The binder covers a largely nonpolar helical surface and an adjoining loop on a DinB family protein from Paenibacillus. It is a minibinder of 87 residues that meets this surface with its strands and loops. All structures here are computed, and every verdict on binding is a prediction drawn from a modelled interface, not a measurement.

Target sequence: MGEIIFSQLEFVRSQTLKMVSALSEEQASIVPSGFRNHILWNLGHIALVHDAFAFQLTGRPSMIHVQYKDFFANGTSPENWTGDAPRLAEIIEILQQQPKQIVSQLSGKLEESVSKPYKTSSGFTLDSVEGFLNFSLYHEGMHFSVIKIYKHLIQS

Starting binder sequence: GLRATATVKFDPKDFDLDEPLVVTAELKDGKVKARLAFDFIDKGNLFMATATFDEAKGEFTITATRYNLLAPDPLKPTSVTVKAKPQ

Here is the predicted structure of the unmutated complex.
Amino acid sequence: MGEIIFSQLEFVRSQTLKMVSALSEEQASIVPSGFRNHILWNLGHIALVHDAFAFQLTGRPSMIHVQYKDFFANGTSPENWTGDAPRLAEIIEILQQQPKQIVSQLSGKLEESVSKPYKTSSGFTLDSVEGFLNFSLYHEGMHFSVIKIYKHLIQS
Amino acid sequence: GLRATATVKFDPKDFDLDEPLVVTAELKDGKVKARLAFDFIDKGNLFMATATFDEAKGEFTITATRYNLLAPDPLKPTSVTVKAKPQ
């Protein structure tokens, strides 16, 4: 029971990677009409949030470059970027490695409490490693749907 | 450039939003753009906005669109349209 979440994280990530596997850097950088970000931003955001929830908020060092928050945190958008954002190939590499990194560092630690609980925008409070990882499944699923919508829109 | 701001309300049976959705439309250099006051996924929703400008009436038509990310078919959005005169 406690270890099934790692298989779920791996499954969800594999679906995200499959969905974007044929996209070029140019396609991933198209902002669909009426929106404010693109597929590349959503992939970077998934990577950023999973790193935060799995490592930073559970008292562990981040495993991604500090600049990711400057490009992919809530409130950022491609129109406001300064400097060179991480490229698609780099973000894909990070996304491929994250599930292995999470398993390596957190296997056997799912019940571990955190010193600073996190309150989601919906009001639910996360206070354990398992809670943070469970929310990460939901969070990636939402951004997976955004990417799916964007793919449909840019192909029209 | 001409500019208008409008509050958009979806049918509460369709979804419940904690704050009203505010959209700004602008006509500048012959182009019409619409912009939401905030871009975020709120309770499984993805929002976007578009606008057109009717020069004869001097008004914007602003359309806000909602994608339900949790729906069985998230590619079928719902939309609400409002008209707004320049400020």

Edits are always in the binder. Each design is compared with the parent sequence, meaning the best one so far, which is initially the starting binder.

## Design 1: position 48

Changing methionine 48 to tryptophan is disfavored by the calculation. In the parent sequence, this fourth-strand methionine rests against target Gly34 and Phe35. The bulky indole may not fit there, but the variant cannot be placed reliably on the target, so its contacts are unknown.

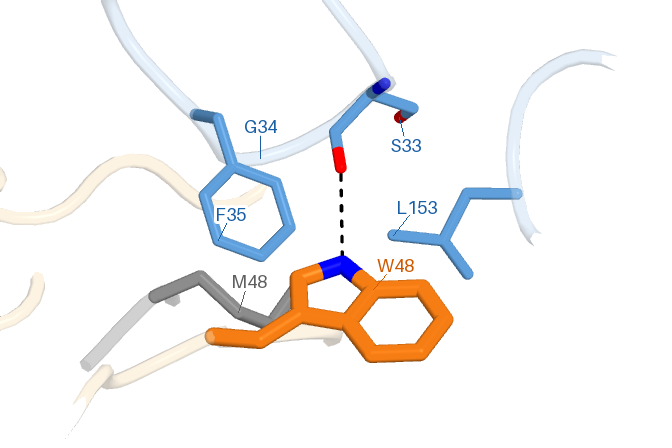
Methionine 48 to tryptophan, with the old side chain gray, the new one orange, and target Ser33, Gly34, Phe35 and Leu153 blue. Only one of the repeated predictions is pictured each time, with dashes for its possible hydrogen bonds; the text goes by what most predictions agree on, which may be fewer bonds.

## Design 2: positions 35 and 69

Predicted affinity falls with arginine 35 to tyrosine and leucine 69 to alanine. Binder Arg35, on the third strand, forms a salt bridge with target Glu79, while the loop leucine lies on target Ser145 and Val146. Losing either the charge or the nonpolar bulk could matter, and no dependable pose emerges to clarify the result.

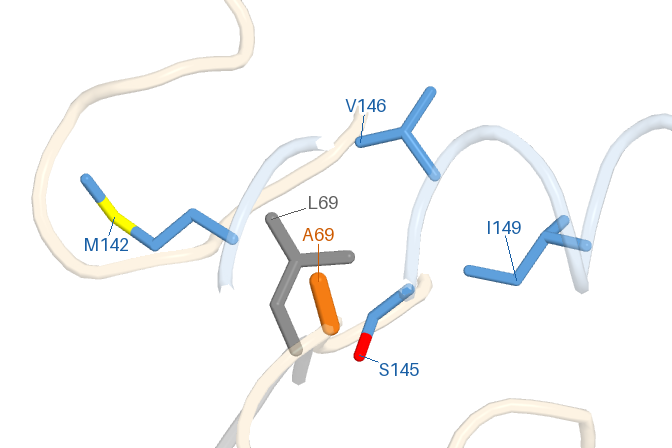
Leucine 69 to alanine, beside target Met142, Ser145, Val146 and Ile149.

## Design 3: positions 46 and 50

Leucine 46 to alanine with threonine 50 to leucine comes out behind in the prediction. On the binder's fourth strand, Leu46 spans target Phe35 and Val146, whereas Thr50 only grazes target Gly34. Shortening the leucine plausibly leaves a gap, although the edits are not separated and the variant's placement is uncertain.

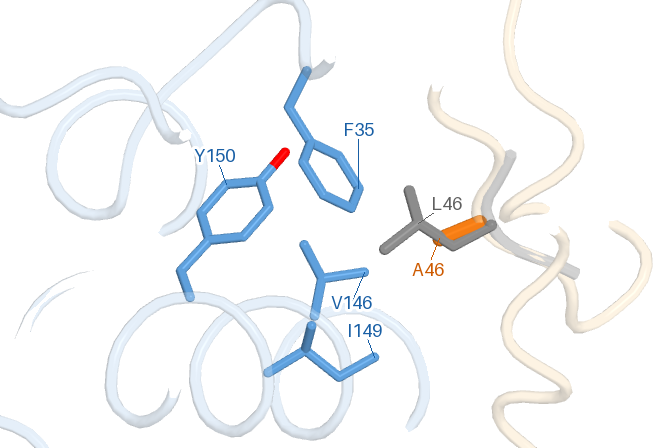
Leucine 46 to alanine, with target Phe35, Val146, Ile149 and Tyr150.

## Design 4: position 75

Leucine 75 to glutamine leaves predicted affinity about the same and is not kept. The loop leucine lies against target Ile149 and His152, while the polar glutamine merely brushes target Lys148 and His152. Other contacts shift too, but close packing here appears dispensable.

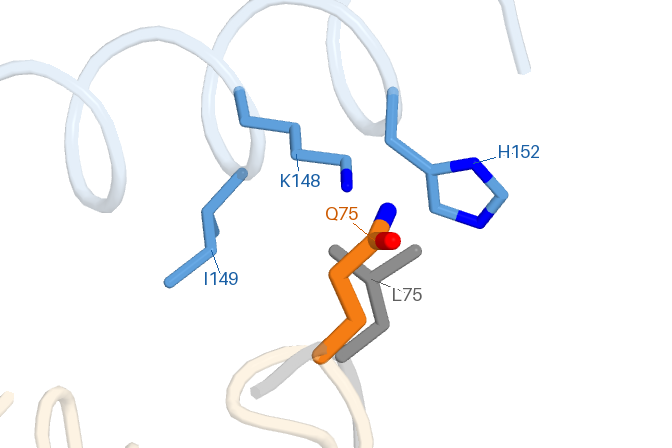
Leucine 75 to glutamine, near target Lys148, Ile149 and His152.

## Design 5: positions 35 and 36

The calculation is indifferent to arginine 35 to aspartate with leucine 36 to aspartate, so the parent sequence stays. Removing the arginine ends both its attraction to target Glu79 and its proximity to the like-charged target Arg36. Binder Asp36 adds a backbone hydrogen bond to that target arginine, and the gains and losses may cancel.

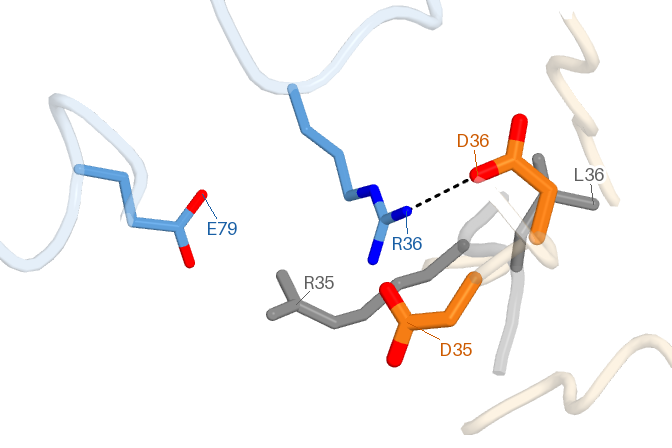
Arginine 35 to aspartate and leucine 36 to aspartate, with target Arg36 and Glu79.

## Design 6: position 48

With methionine 48 to alanine, predicted affinity rises sharply, and this design becomes the parent sequence. Alanine still touches target Gly34 and Phe35, and the neighbouring binder Ala49 gains a backbone-to-backbone hydrogen bond with that glycine. The smaller side chain probably lets the strand approach the target loop closely enough to pair with it.

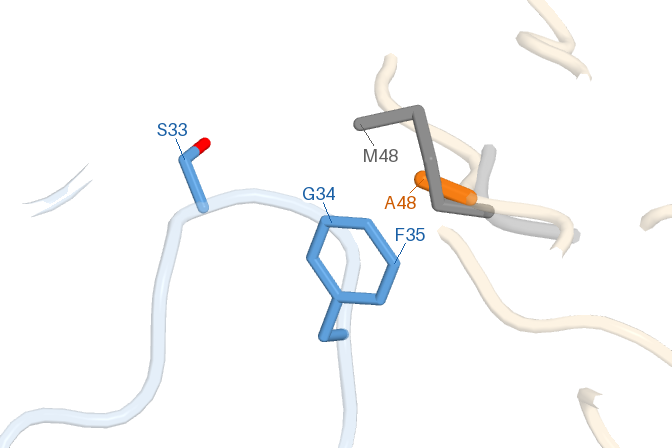
Methionine 48 to alanine, against target Ser33, Gly34 and Phe35.

## Design 7: position 48

Alanine 48 to arginine is inferior by the score. Arginine keeps the contacts with target Gly34 and Phe35 and even adds a hydrogen bond to the backbone of target Ser33. As with methionine and tryptophan, its size seems a liability, which the extra bond does not repay.

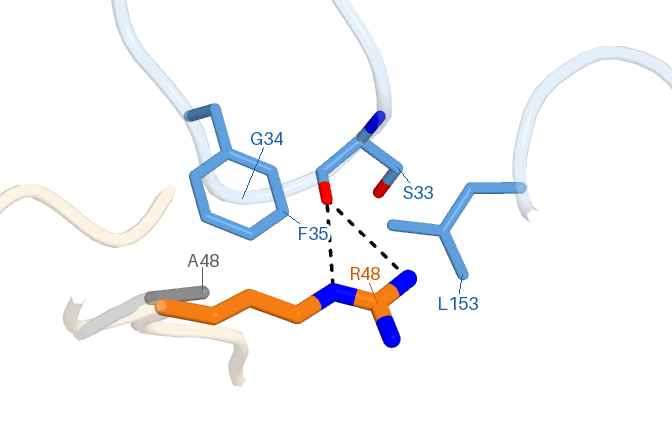
Alanine 48 to arginine, with target Ser33, Gly34, Phe35 and Leu153.

## Design 8: positions 37 and 42

Alanine 37 to proline with aspartate 42 to glutamate is favored by the calculation, and both edits are carried forward. Neither loop position holds a lasting contact with the target before or after, so contacts do not explain the gain. Proline might stiffen the loop, but its contribution is not isolated.

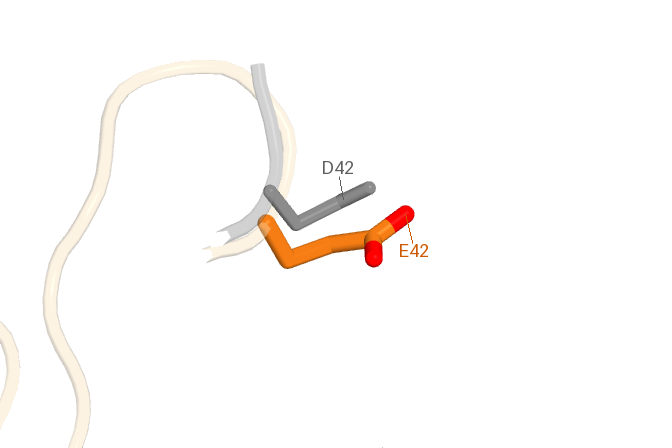
Aspartate 42 to glutamate, with no target residue near enough to draw.

## Design 9: positions 40 and 75

Together, phenylalanine 40 to proline and leucine 75 to isoleucine are computed to be unfavorable. The loop phenylalanine lies against target Asn37, Trp41 and Val146, contacts that proline gives up. Isoleucine retains target Ile149 and His152 but loses Lys148. Reduced packing or proline's restricted backbone could be responsible.

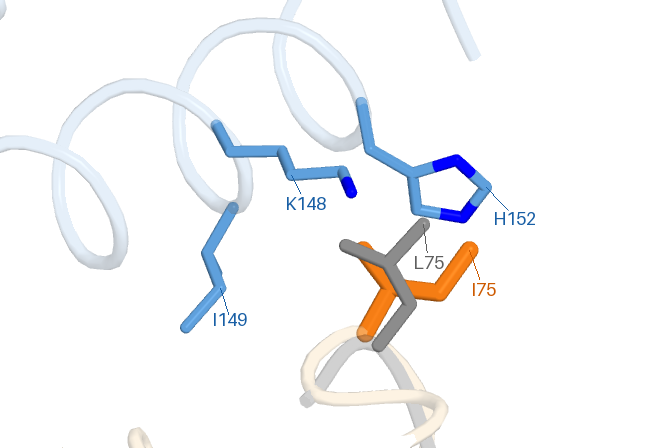
Leucine 75 to isoleucine, beside target Lys148, Ile149 and His152.

## Design 10: positions 40 and 75

Phenylalanine 40 to methionine with leucine 75 to arginine comes out level in the prediction and is not adopted. The flexible methionine keeps target Asn37 and trades Trp41 and Val146 for target Phe35 and Arg36. Arginine preserves the leucine's contacts with target Lys148, Ile149 and His152, despite sharing the lysine's charge, perhaps because its hydrocarbon stem serves similarly.

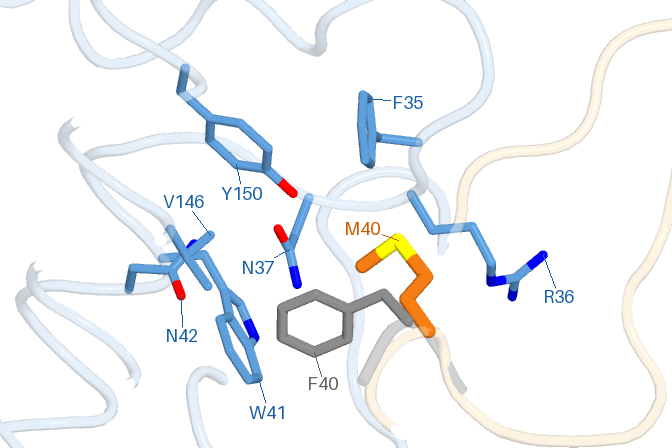
Phenylalanine 40 to methionine, among target residues including Phe35, Arg36, Asn37, Trp41 and Val146.

## Design 11: positions 36 and 38

Leucine 36 to glycine with phenylalanine 38 to aspartate comes out ahead in the prediction and becomes the parent sequence. Neither old residue engages the target consistently. Now binder Asp38 and Asp39 form salt bridges with target Arg36, which also hydrogen-bonds to the backbone of binder Gly36 and Pro37. Glycine may let the loop curl around the arginine while aspartate complements its charge. Meanwhile, binder Arg35 loses target Glu79, and binder Phe40 shifts toward target Ser121.

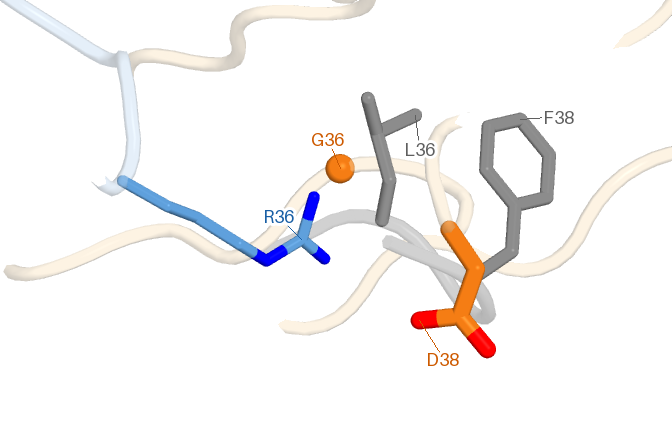
Leucine 36 to glycine and phenylalanine 38 to aspartate, with target Arg36.

## Design 12: positions 47 and 48

Predicted affinity falls steeply with phenylalanine 47 to methionine and alanine 48 to valine. Binder position 47 makes only glancing contact either way. Valine still meets target Gly34 and Phe35, but the backbone bond between binder Ala49 and that glycine disappears. This fits a need for a very small residue at position 48, though the other edit may contribute.

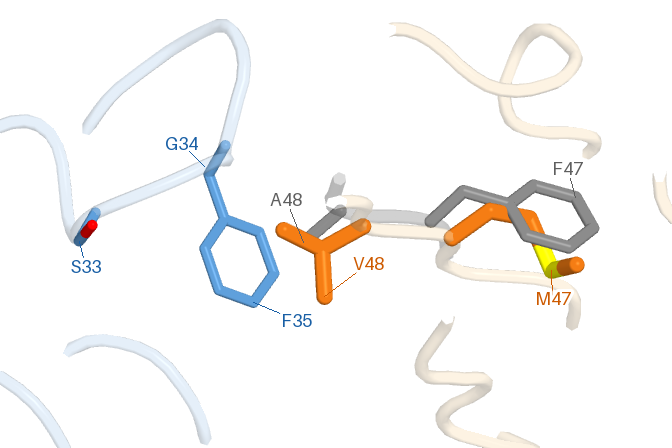
Alanine 48 to valine and phenylalanine 47 to methionine, near target Ser33, Gly34 and Phe35.

## Design 13: positions 35 and 37

The calculation disfavors arginine 35 to glutamine with proline 37 to tyrosine. In the parent sequence, the arginine lies against target Arg36 and the proline's backbone hydrogen-bonds to it. Glutamine only skims target Glu79, tyrosine hardly reaches target Arg36, and binder Asp39 loses its salt bridge. The pair seems to loosen the loop's hold.

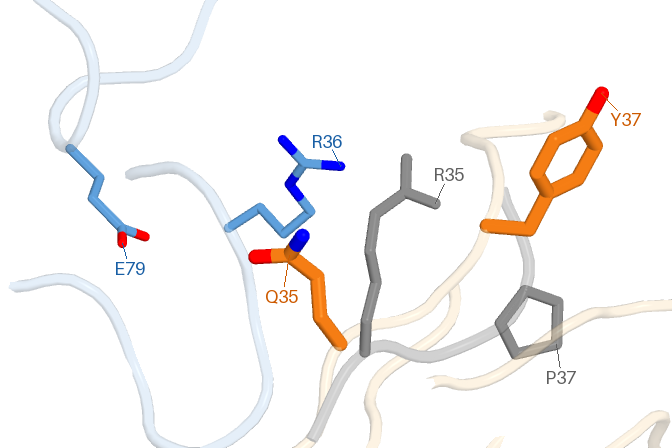
Arginine 35 to glutamine and proline 37 to tyrosine, with target Arg36 and Glu79.

## Design 14: positions 40 and 42

Phenylalanine 40 to histidine with glutamate 42 to leucine is superior by the score, and both edits enter the parent sequence. By this stage the glutamate reaches the target, hydrogen-bonding to Thr120, Ser121 and Ser122. Leucine instead nestles among target Phe135, Tyr138, His139 and Met142, keeping a backbone bond to the tyrosine. Histidine gives up the phenylalanine's contacts with the two serines and finds no stable replacement. Burying leucine against the helix is a likely source of the gain, though it is not tested alone.

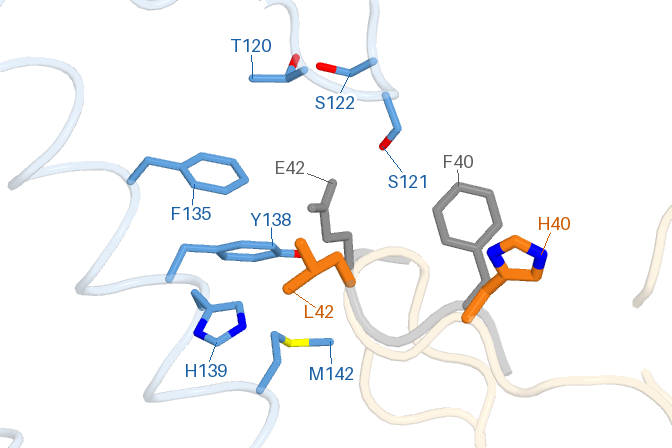
Glutamate 42 to leucine and phenylalanine 40 to histidine, with target Thr120, Ser121, Ser122, Phe135, Tyr138, His139 and Met142.

## Design 15: position 35

Arginine 35 to lysine comes out behind in the prediction. Lysine keeps a positive charge near target Arg36 without lying against it, and the backbone bonds from binder Gly36 and Leu42 are lost. Flat guanidinium groups can stack despite their like charge, which may be what lysine cannot reproduce.

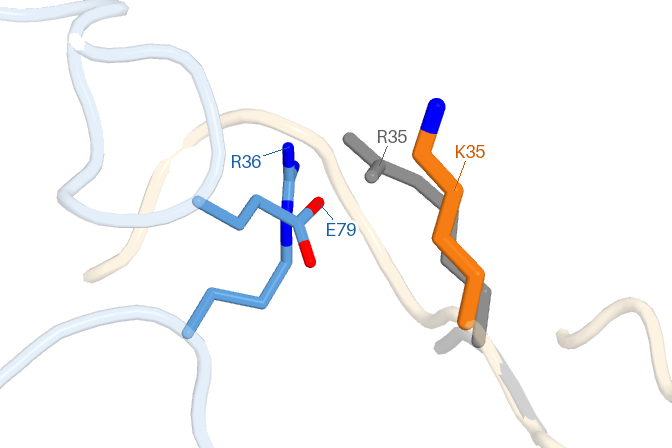
Arginine 35 to lysine, near target Arg36 and Glu79.

## Design 16: position 35

Arginine 35 to isoleucine is computed to be strongly unfavorable. The short, branched side chain scarcely reaches target Arg36, which also loses its hydrogen bond with binder Pro37 and its salt bridge with binder Asp38. Binder Arg35 appears to support this remodelled loop, a role it may not have in design 5, where it is replaced without net cost.

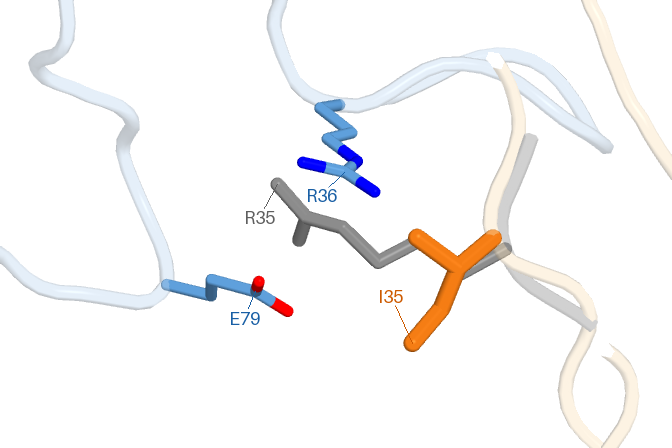
Arginine 35 to isoleucine, beside target Arg36 and Glu79.

## Design 17: positions 36 and 43

Glycine 36 to leucine with lysine 43 to aspartate is far inferior by the score. Leucine touches target Arg36 but lacks glycine's backbone bond to it, and aspartate loses the lysine's faint contact with target Ser121. Binder Ile41 also parts from target Met142 and His143, suggesting a wider loop disturbance that either edit could cause.

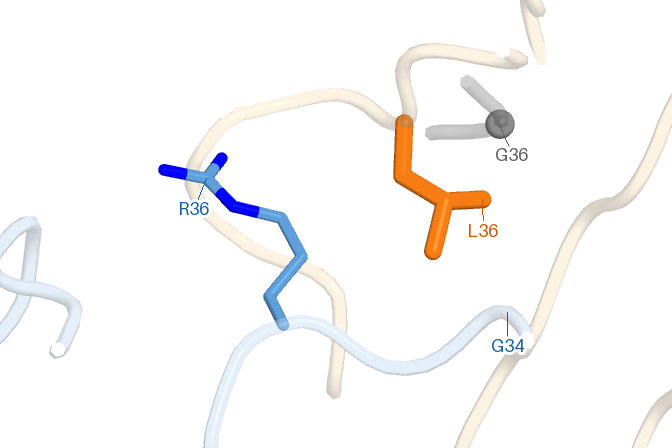
Glycine 36 to leucine, with target Gly34 and Arg36.

## Design 18: positions 38 and 42

With aspartate 38 to glutamine and leucine 42 to isoleucine, predicted affinity falls. Neutral glutamine cannot keep the salt bridge with target Arg36, and isoleucine holds none of the leucine's contacts with target Phe135, Tyr138, His139 and Met142. Branching next to the backbone may suit this loop poorly, but the two losses cannot be weighed separately.

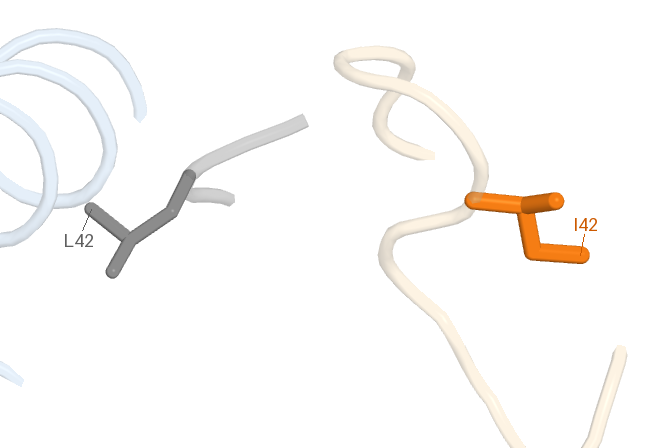
Leucine 42 to isoleucine, with the old binder laid onto the new pose and no target residue near enough to draw.

## The final sequence and its interface

Design 14 is the best overall, with a confidently modelled interface and a predicted affinity far above the start. It differs from the starting binder by carrying Gly36, Pro37, Asp38, His40, Leu42 and Ala48.

Final binder sequence: GLRATATVKFDPKDFDLDEPLVVTAELKDGKVKARGPDDHILKGNLFAATATFDEAKGEFTITATRYNLLAPDPLKPTSVTVKAKPQ

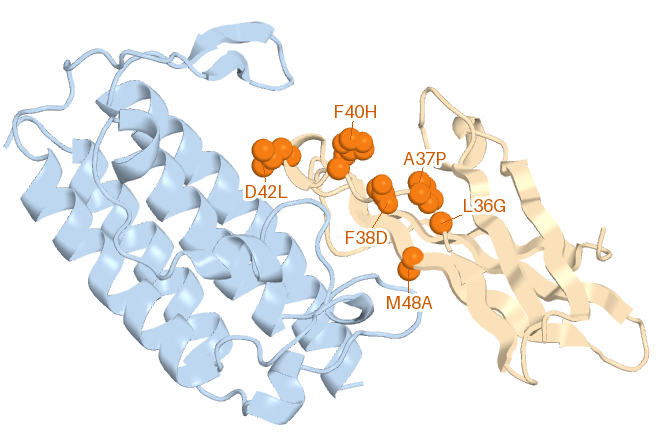
The whole final complex, with the target pale blue, the binder pale orange, and side chains that differ from the start as orange spheres.

At the target loop, the predictions favor close backbone approach and charge pairing. Alanine at binder position 48 appears to let Ala49 bond to target Gly34, and every design that enlarges the residue there fares worse. Target Arg36 is best served by an acidic side chain at binder position 38, backbone hydrogen bonds from Gly36 and Pro37, and, with that loop in place, arginine at position 35.

On the helical surface, the predictions favor nonpolar coverage. Binder Leu42 sits among target Phe135, Tyr138, His139 and Met142, and binder Ile41, Leu69 and Leu70 gather around the same methionine. Binder Leu46 and Tyr67 bridge target Phe35 and Ile149. Support for these residues comes from modelled contacts and paired edits only. Binder position 75 tolerates polar side chains, and position 40 needs no lasting contact in the final pose.

The clearest things to avoid are bulk at binder position 48 and lysine or isoleucine at 35. Paired edits also caution against trimming the leucines at 46 and 69, replacing Gly36 or Pro37, neutralizing Asp38, and placing proline at 40 or isoleucine at 42.